# Working a Nanobody onto a Mixed Greasy and Charged Face of a Methyltransferase

The target is a methyltransferase type 12 domain-containing protein, and the sequence below may be one domain of it. The site poses a mixed chemical problem. A greasy patch on its helices sits beside several acidic side chains, a small loop offers mostly backbone and short polar groups, and a strand nearby carries a basic arginine next to a histidine. A binder has to bury oil, answer charge of both signs and still fit closely. The binder here is a nanobody, which meets the site with its three CDR loops.

Nothing described here was made or tested in a laboratory; the structures and the binding outcomes are all computed predictions.

Target sequence: MALLRSTIDPDREAADLRAYLGDAYDHERLVHYEAQLETELADIGDEQALYRRSVGYLYNLTAFAMTGTKDPYREWIDAALPAGGRLVDVGCGIGADGLALMRGGGHQVTFADFDNPSVAYLRTRLAALGEAGAAARIVDLDRESLPDGHDLAYAFDVLEHVEEPFALLASMEAAADLVLVNLLEPEPGETALHHELPVRDLLDHATARGLVRYRRFHGGRSHLVLYRGGAPAQSLGLAARLRSRAVRLRGARATG

Starting nanobody: EVQLQASGGGLVQAGGSLRLSCAASGRTRGIYATAWFRQAPGKEREFVTAIKWLGGITSYTDSVKGRFTISRDNAKNTVYLEMNSLKPEDTAVYYCATSTFPGASDTSRQSLYDYWGQGTQVTVSS

The two are predicted to dock like this:
Amino acid sequence: MALLRSTIDPDREAADLRAYLGDAYDHERLVHYEAQLETELADIGDEQALYRRSVGYLYNLTAFAMTGTKDPYREWIDAALPAGGRLVDVGCGIGADGLALMRGGGHQVTFADFDNPSVAYLRTRLAALGEAGAAARIVDLDRESLPDGHDLAYAFDVLEHVEEPFALLASMEAAADLVLVNLLEPEPGETALHHELPVRDLLDHATARGLVRYRRFHGGRSHLVLYRGGAPAQSLGLAARLRSRAVRLRGARATG
Amino acid sequence: EVQLQASGGGLVQAGGSLRLSCAASGRTRGIYATAWFRQAPGKEREFVTAIKWLGGITSYTDSVKGRFTISRDNAKNTVYLEMNSLKPEDTAVYYCATSTFPGASDTSRQSLYDYWGQGTQVTVSS
Repeated sequence: MALLRSTIDPDREAADLRAYLGDAYDHERLVHYEAQLETELADIGDEQALYRRSVGYLYNLTAFAMTGTKDPYREWIDAALPAGGRLVDVGCGIGADGLALMRGGGHQVTFADFDNPSVAYLRTRLAALGEAGAAARIVDLDRESLPDGHDLAYAFDVLEHVEEPFALLASMEAAADLVLVNLLEPEPGETALHHELPVRDLLDHATARGLVRYRRFHGGRSHLVLYRGGAPAQSLGLAARLRSRAVRLRGARATG
Repeated sequence: EVQLQASGGGLVQAGGSLRLSCAASGRTRGIYATAWFRQAPGKEREFVTAIKWLGGITSYTDSVKGRFTISRDNAKNTVYLEMNSLKPEDTAVYYCATSTFPGASDTSRQSLYDYWGQGTQVTVSS
């Protein structure tokens, strides 16, 4: 059943940010986050410095969470693990997806990212959940590799920001039995903020590992890919290879 | 995926008014922005107006400011275009379109919009 249980309440997202920033909260920054990001990036000149140090970037992540653009992505996690599962959220940012998966989906989430203002904010959000939040784990990717033993590892809007997307997939595959990622097609005229993903090569990789589910979203710009992880990688037998290719063909034909 | 149905077009005399509707179905929770574009015969499709989900921020092309108003009814998943003081140069097929790709500061670009309605004819007689 494709019923989304792990929902995000936009009003709560905005209210949490206001409570966290207190007197420094600026609602105009939230509403006009696109233009404000452009200004801040121009001033800093370095995307990595912005991501690692900017408190202003919390507005952008909050605004993105307030949209429903990733609702189908969380829906797929809920469908794959209907009784809840052990998840790792790779590149978690402010943790909006993982928090929704904890609250509504009954999942246990390990949050993985660099130590940055987004994670500092996430810590306060987890603390507000009491016992449920204490069960979550935060992993600093500058100090640790991803822990193993998970049911599913996911990365949403992450791969286009890393230099070595295959290396990230390998670490996710070692951490979990299932891997879920979205692969963004480059948009003409897009800024240098995104690396040009080798989407076909990444999809070929996932197909060879064993696709479970595949669809394109957002006018075909986002390839949502669920495939088998686990280490060591194992060759698929003929029947499994045919099933994986059939999943890919169905997903490639799907309109909307 | 989003399906859009535009309606409300027709023939009206100069100075008159029309209200266009754009009803959305499917995964409507992912909509970031909804816009109206128009295309007169022999001309390129042009931006008319847009509304963003966050904050209800609207934008208008200069030639319609003060005459056209975009609004949204969230309960009906419908966006409206109120067109007043219509001029013969407003004659066009009007298309509604949605974007599910957040973060764009310029909502007037056609490439932002991934789902398009069929269009509805507006004819303004002199």

Residues are numbered sequentially along each chain, not by an antibody scheme. In the starting model, CDR1 of the binder put R27 against the target's P72 and E75, R29 against D71, and Y32 against E34. In CDR2, K52 paired with E34, while W53, L54 and I57 covered the greasy patch around V31, Y33, A63 and M66. CDR3 reached both F64 and the strand residues H218 and R221.

## Round 1: A104->R/S105->G

The A104->R/S105->G variant, with both changes in CDR3, was predicted to gain affinity for the target, and it became the baseline. A104 had made only glancing contact with the target's E34. R104 formed a salt bridge with E38, hydrogen-bonded to the backbone of G189 and E190, and packed on G189, E190 and T191. S105 had hydrogen-bonded to E38, and G105 gave that up. A likely reason for the gain is that a long basic side chain suits this acidic edge, though the two substitutions were not separated.

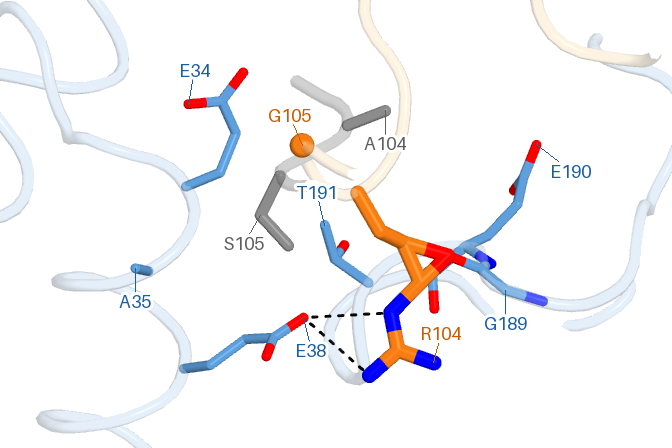
A104->R/S105->G near target residues E34, E38, G189, E190 and T191, with the old side chains in gray, the new ones in orange and the target in blue. Only one of the repeated predictions is pictured each time, with dashes for its possible hydrogen bonds; the discussion ignores those that don't recur across predictions.

## Round 2: L54->F/G105->F

When L54->F/G105->F was introduced into the baseline, predicted binding declined sharply, so the baseline stayed as it was. L54, in CDR2, had been buried against the target's L30, V31, Y33 and A63, while G105 in CDR3 only grazed E34. The model did not settle on a trustworthy placement for the variant, so its new contacts cannot be read. Phenylalanine is bulkier than leucine and may have fitted the patch less well, but the second phenylalanine could equally be to blame.

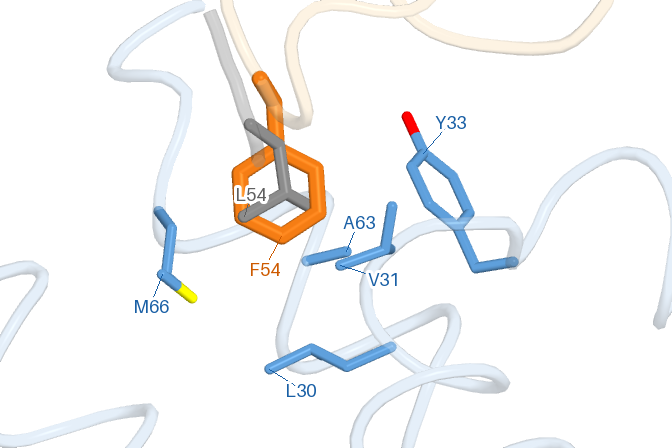
L54->F beside target residues L30, V31, Y33, A63 and M66.

## Round 3: G55->E/T100->V

The G55->E/T100->V variant looked like a much worse binder than the baseline in the predictions, and it was not carried forward. T100, in CDR3, had hydrogen-bonded to the target's H218 and, through its own backbone, to T69. G55, in CDR2, had lightly touched V31. The variant's pose was too uncertain to show what replaced these contacts. Valine is close to threonine in size but has no hydroxyl, so losing the bond to H218 is a plausible part of the decline.

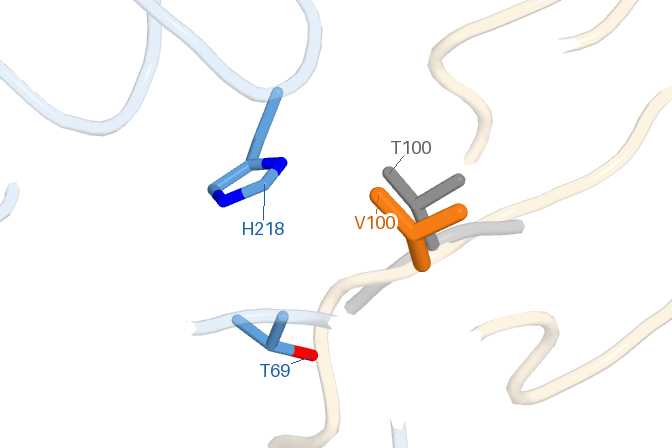
T100->V beside target residues T69 and H218.

## Round 4: G30->Y/L54->W/P102->S

G30->Y/L54->W/P102->S was predicted to be a likely setback, and a large one; the baseline was kept. The three substitutions fell in CDR1, CDR2 and CDR3 respectively. G30 had sat lightly against the target's T67, G68 and T69, L54 had filled the greasy patch, and P102 had packed on F64. No reliable pose emerged for the variant. Two of the new side chains are much larger than those they replaced, so crowding is a reasonable suspicion, but the share of each change is unknown.

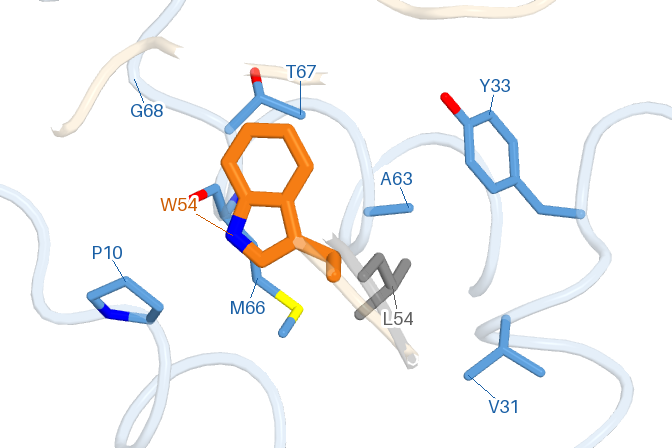
L54->W, laid onto the earlier design's pose, near target residues V31, Y33, A63 and M66.

## Round 5: R27->E/R104->L

On the matter of R27->E/R104->L, predicted binding suffered badly, and the baseline did not change. In CDR1, R27 had packed on the target's P72 and formed a salt bridge with E75. In CDR3, R104 had paired with E38 and held the backbone of G189 and E190. The variant had no dependable pose. The chemistry still suggests a reason: both substitutions removed a positive charge facing an acid, and E27 would put a negative charge there instead.

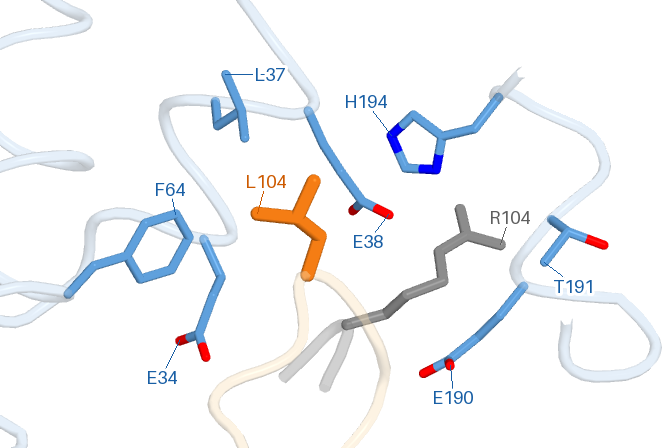
R104->L near target residues E34, E38, E190 and T191.

## Round 6: Y32->N/F101->L

The Y32->N/F101->L variant was predicted to gain affinity for the target, and it became the new baseline. In CDR1, Y32 had hydrogen-bonded to the target's E34; N32 instead packed on T67 and hydrogen-bonded to T69. In CDR3, F101 had packed on T69, L184, H218 and R221, and the smaller L101 kept only H218 and R221. E1 of the binder also came to rest on G256, while D114 lost its packing on G219. The new polar contact with the loop may have outweighed the lost packing, but the pair was not tested apart.

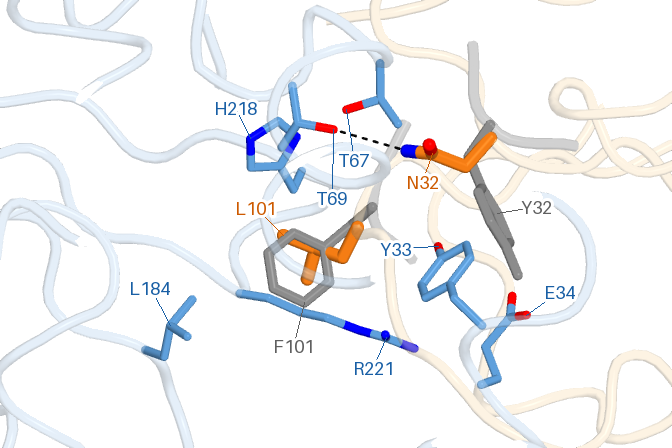
Y32->N/F101->L near target residues E34, T67, T69, L184, H218 and R221.

## Round 7: T100->Y/G103->V

When T100->Y/G103->V was introduced into the baseline, binding was predicted to decline by a wide margin, and the baseline stood. Both positions are in CDR3. Y100 kept the backbone hydrogen bond to the target's T69 and the packing on H218, but not T100's hydrogen bond to H218. V103 made no more than light contact with E34. Farther off, R27 lost its salt bridge with E75, while R109 gained one with E187. The added bulk may have shifted the binder enough to disturb CDR1.

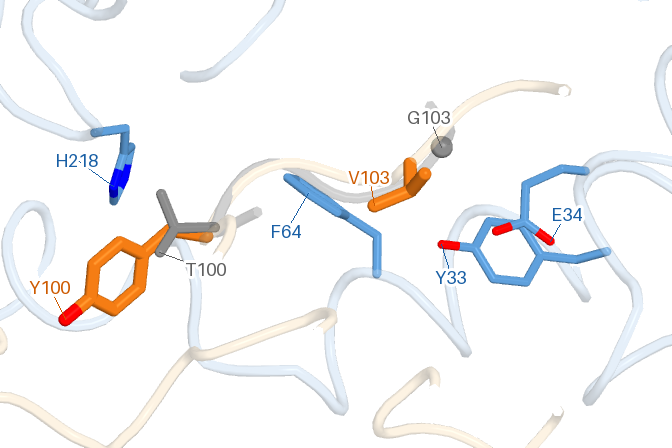
T100->Y/G103->V near target residues Y33, E34, F64 and H218.

## Round 8: R104->G/S111->D

The R104->G/S111->D variant looked like a worse binder than the baseline in the predictions, though not drastically so, and it was dropped. By this stage R104 no longer showed its earlier salt bridge and lay near the target's R221, a like charge. Removing it relieved that closeness, yet the prediction still fell. S111, also in CDR3, had hydrogen-bonded to R221 through its backbone; D111 lost that bond and only brushed E187 and P188. The lost bond is the clearest candidate for the decline.

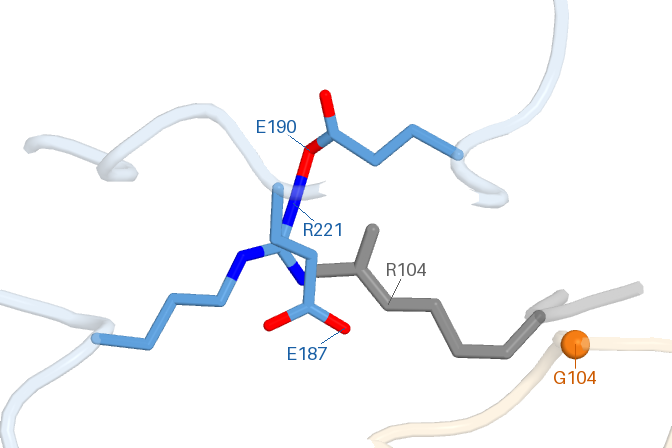
R104->G near target residues E187, E190 and R221.

## Round 9: R29->Q/I57->P/L101->F

R29->Q/I57->P/L101->F was predicted to be a likely setback, again a large one, so the baseline remained. R29, in CDR1, had formed a salt bridge with the target's D71 and hydrogen-bonded to the backbone of M66. I57, in CDR2, had packed on V31 and H32, and L101, in CDR3, on H218 and R221. The variant's pose was not reliable enough to read. Glutamine is polar but uncharged, so it cannot replace the salt bridge to D71, which may explain part of the loss.

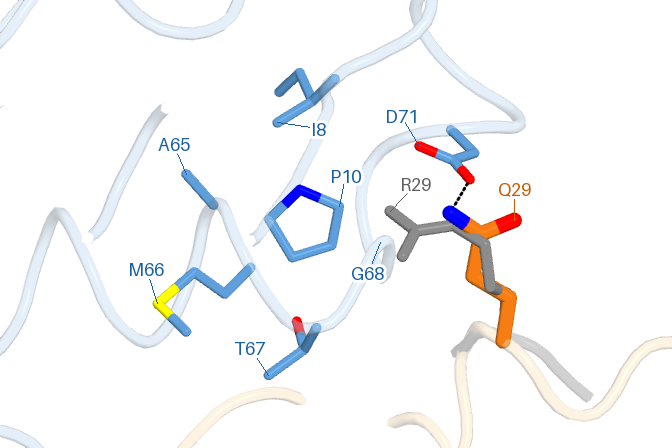
R29->Q near target residues M66, T67, G68 and D71.

## Round 10: N32->H/L101->W

On the matter of N32->H/L101->W, predicted binding suffered heavily, and neither substitution was kept. H32 turned back to the target's E34 with a hydrogen bond, giving up N32's contacts with T67 and T69. W101 packed more widely than L101, adding T69 and L184 to H218 and R221. Elsewhere, L54 lost its packing on M66 and E1 left G256. Extra aromatic surface at 101 evidently did not make up for the rest in the model, perhaps because so large a side chain displaced its neighbors.

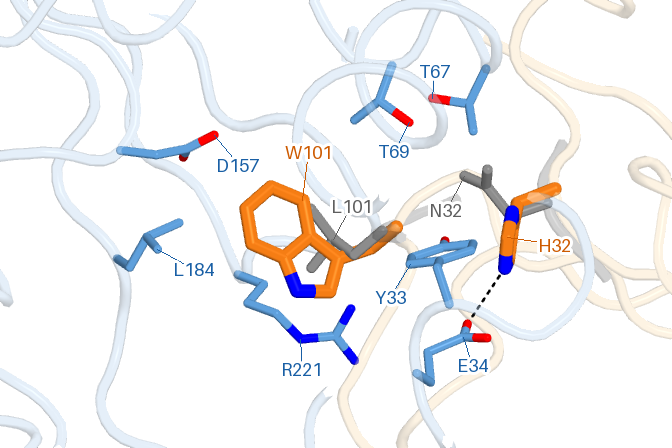
N32->H/L101->W near target residues E34, T67, T69, L184 and R221.

## Round 11: N32->S/L54->I/L101->M

The N32->S/L54->I/L101->M variant was predicted to lose affinity for the target, by a plain but not large margin, and the baseline held. S32 made no steady contact, so the links to the target's T67 and T69 disappeared. I54 packed only on Y33 and A63, where L54 had also covered L30, V31 and M66. M101 kept H218 and R221 and added L184. The reduced greasy contact at 54 probably contributed, but the loss at 32 came with it.

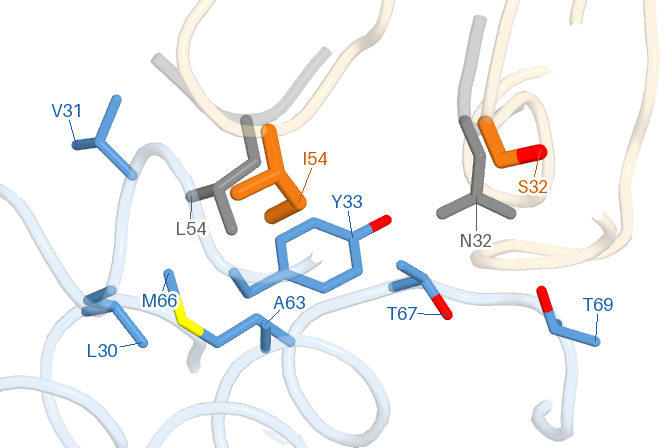
N32->S/L54->I near target residues L30, V31, Y33, A63, M66, T67 and T69.

## Round 12: G30->T/D114->H

When G30->T/D114->H was introduced into the baseline, predicted binding improved, and both substitutions were carried forward. In CDR1, G30 had only skimmed the target's G68 and T69, whereas T30 packed on both. In CDR3, D114 and H114 alike packed on H218, so the listed contacts show no clear difference there. A small side chain that fills space over the loop is a plausible source of the gain, though histidine's share remains open.

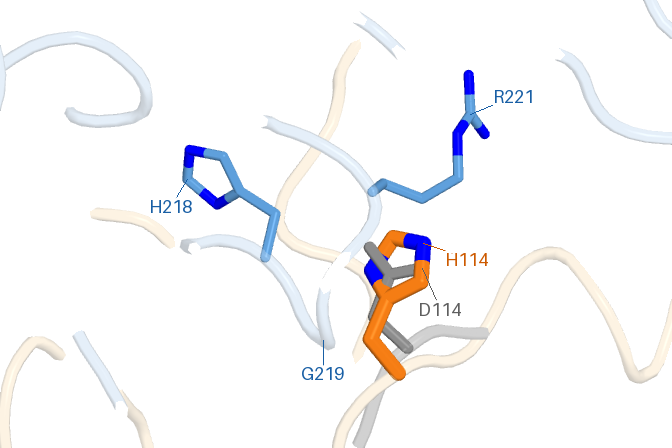
D114->H near target residues H218, G219 and R221.

## Round 13: R27->L/R104->K

The R27->L/R104->K variant looked like a far worse binder than the baseline in the predictions, so the baseline was retained. L27 made no steady contact, losing both the packing on the target's P72 and the salt bridge with E75. K104 kept the positive charge but only grazed E34 and E187. New hydrogen bonds from R29 to the backbone of M66 and from Y115 to the backbone of G256 did not rescue the prediction. Losing the charge opposite E75 is the likeliest reason.

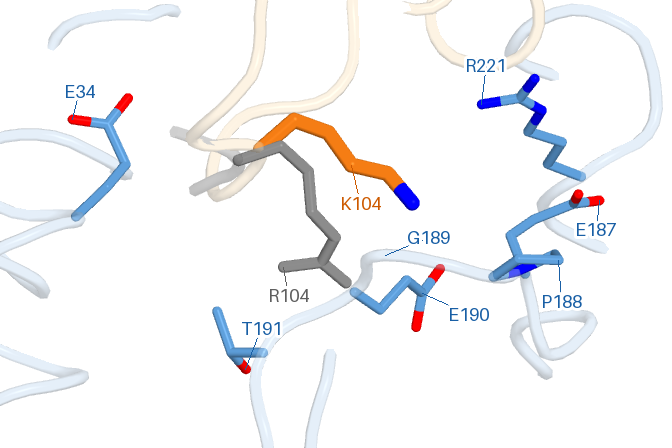
R104->K near target residues E34, E187, E190 and R221.

## Round 14: L101->A/P102->L

L101->A/P102->L was predicted to be a likely setback, and a large one, leaving the baseline in place. Both positions are in CDR3. L101 had packed on the target's H218 and R221, while A101 merely grazed T69. P102 had packed on F64 and T69, and L102 kept only F64. Alanine is probably too small to cover the strand, but the change at 102 came along with it.

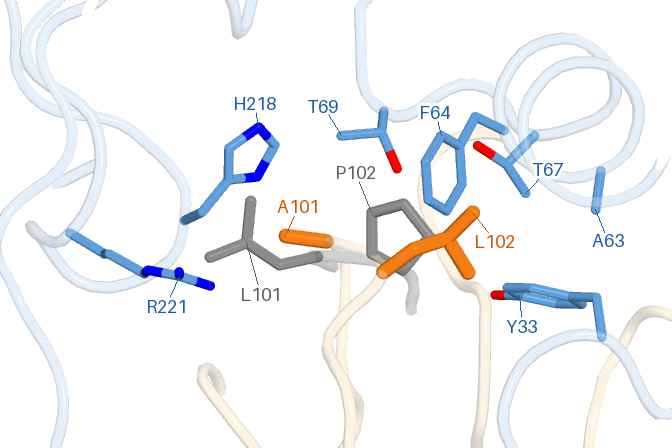
L101->A/P102->L near target residues F64, T69, H218 and R221.

## Round 15: G105->T/L112->S/H114->E

On the matter of G105->T/L112->S/H114->E, predicted binding improved, and all three CDR3 substitutions were carried forward. T105 packed on the target's E34 and E38, where G105 had made no steady contact. S112 lightly touched R221, which L112 had not. E114 kept the packing on H218, extended it to R221 and formed a salt bridge with R221. R104, unchanged, now paired with E187. Opposite charges meeting at R221 offer a natural explanation, though the three changes were not separated.

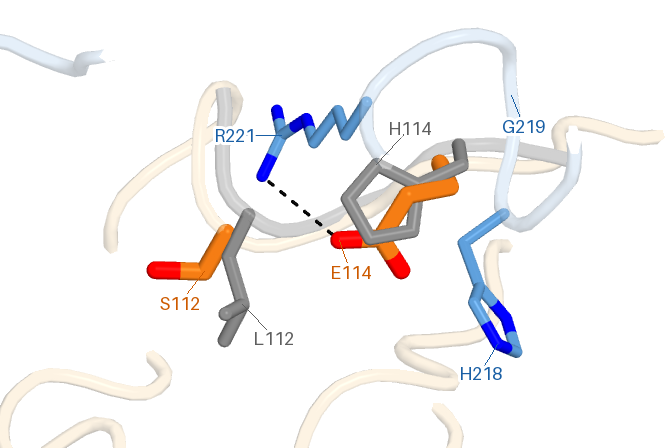
L112->S/H114->E near target residues H218, G219 and R221.

## The design after the last round

The variant from round 15 was the overall best, predicted to bind far better than the starting nanobody. It differs from the start by G30->T, Y32->N, F101->L, A104->R, S105->T, L112->S and D114->E.

Final nanobody: EVQLQASGGGLVQAGGSLRLSCAASGRTRTINATAWFRQAPGKEREFVTAIKWLGGITSYTDSVKGRFTISRDNAKNTVYLEMNSLKPEDTAVYYCATSTLPGRTDTSRQSSYEYWGQGTQVTVSS

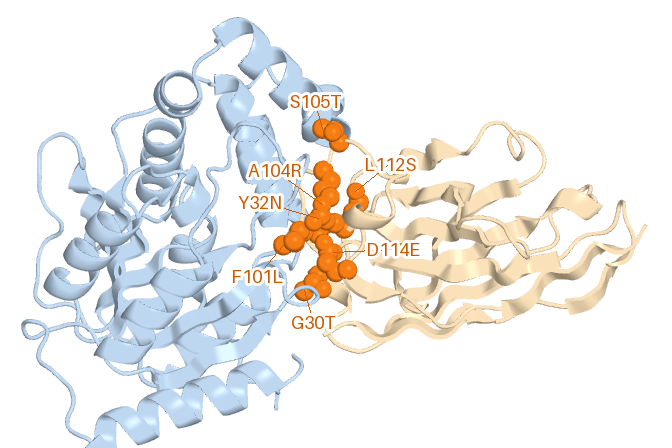
The whole final complex, with the target in pale blue, the binder in pale orange and the side chains that differ from the start as orange spheres.

## What this target wants from a binder

The predictions favor basic side chains toward the target's acids. R27 faces E75, R29 faces D71 and K52 faces E34, and every variant that changed R27 or R29 fell far behind, though always with other changes alongside. Arginine at 104 also seems worth keeping: leucine, glycine and lysine all came with losses, but its partners shifted between models.

The greasy patch favors a medium-sized, branched side chain at 54. Leucine covers L30, V31, Y33, A63 and M66, and variants carrying phenylalanine, tryptophan or isoleucine there all did worse, never in isolation. W53 and I57 complete this cover. At 101, leucine is the choice the predictions support; alanine, methionine, phenylalanine and tryptophan each appeared in poorer variants of later baselines. P102 belongs against F64 and T69.

The loop around T67 to T69 favors small or polar partners: threonine at 30, asparagine at 32 and threonine at 100. Tyrosine at 30 or 100 is best avoided, as is valine at 100. Near E34 and E38, threonine at 105 fits the predictions, while phenylalanine there came with a large loss.

At the strand, glutamate at 114 can pair with R221. Aspartate in the starting design showed no such salt bridge, so reach may matter as well as charge. S111 should keep its backbone bond to R221. These are modelled preferences, and testing the paired substitutions singly would show which of them hold.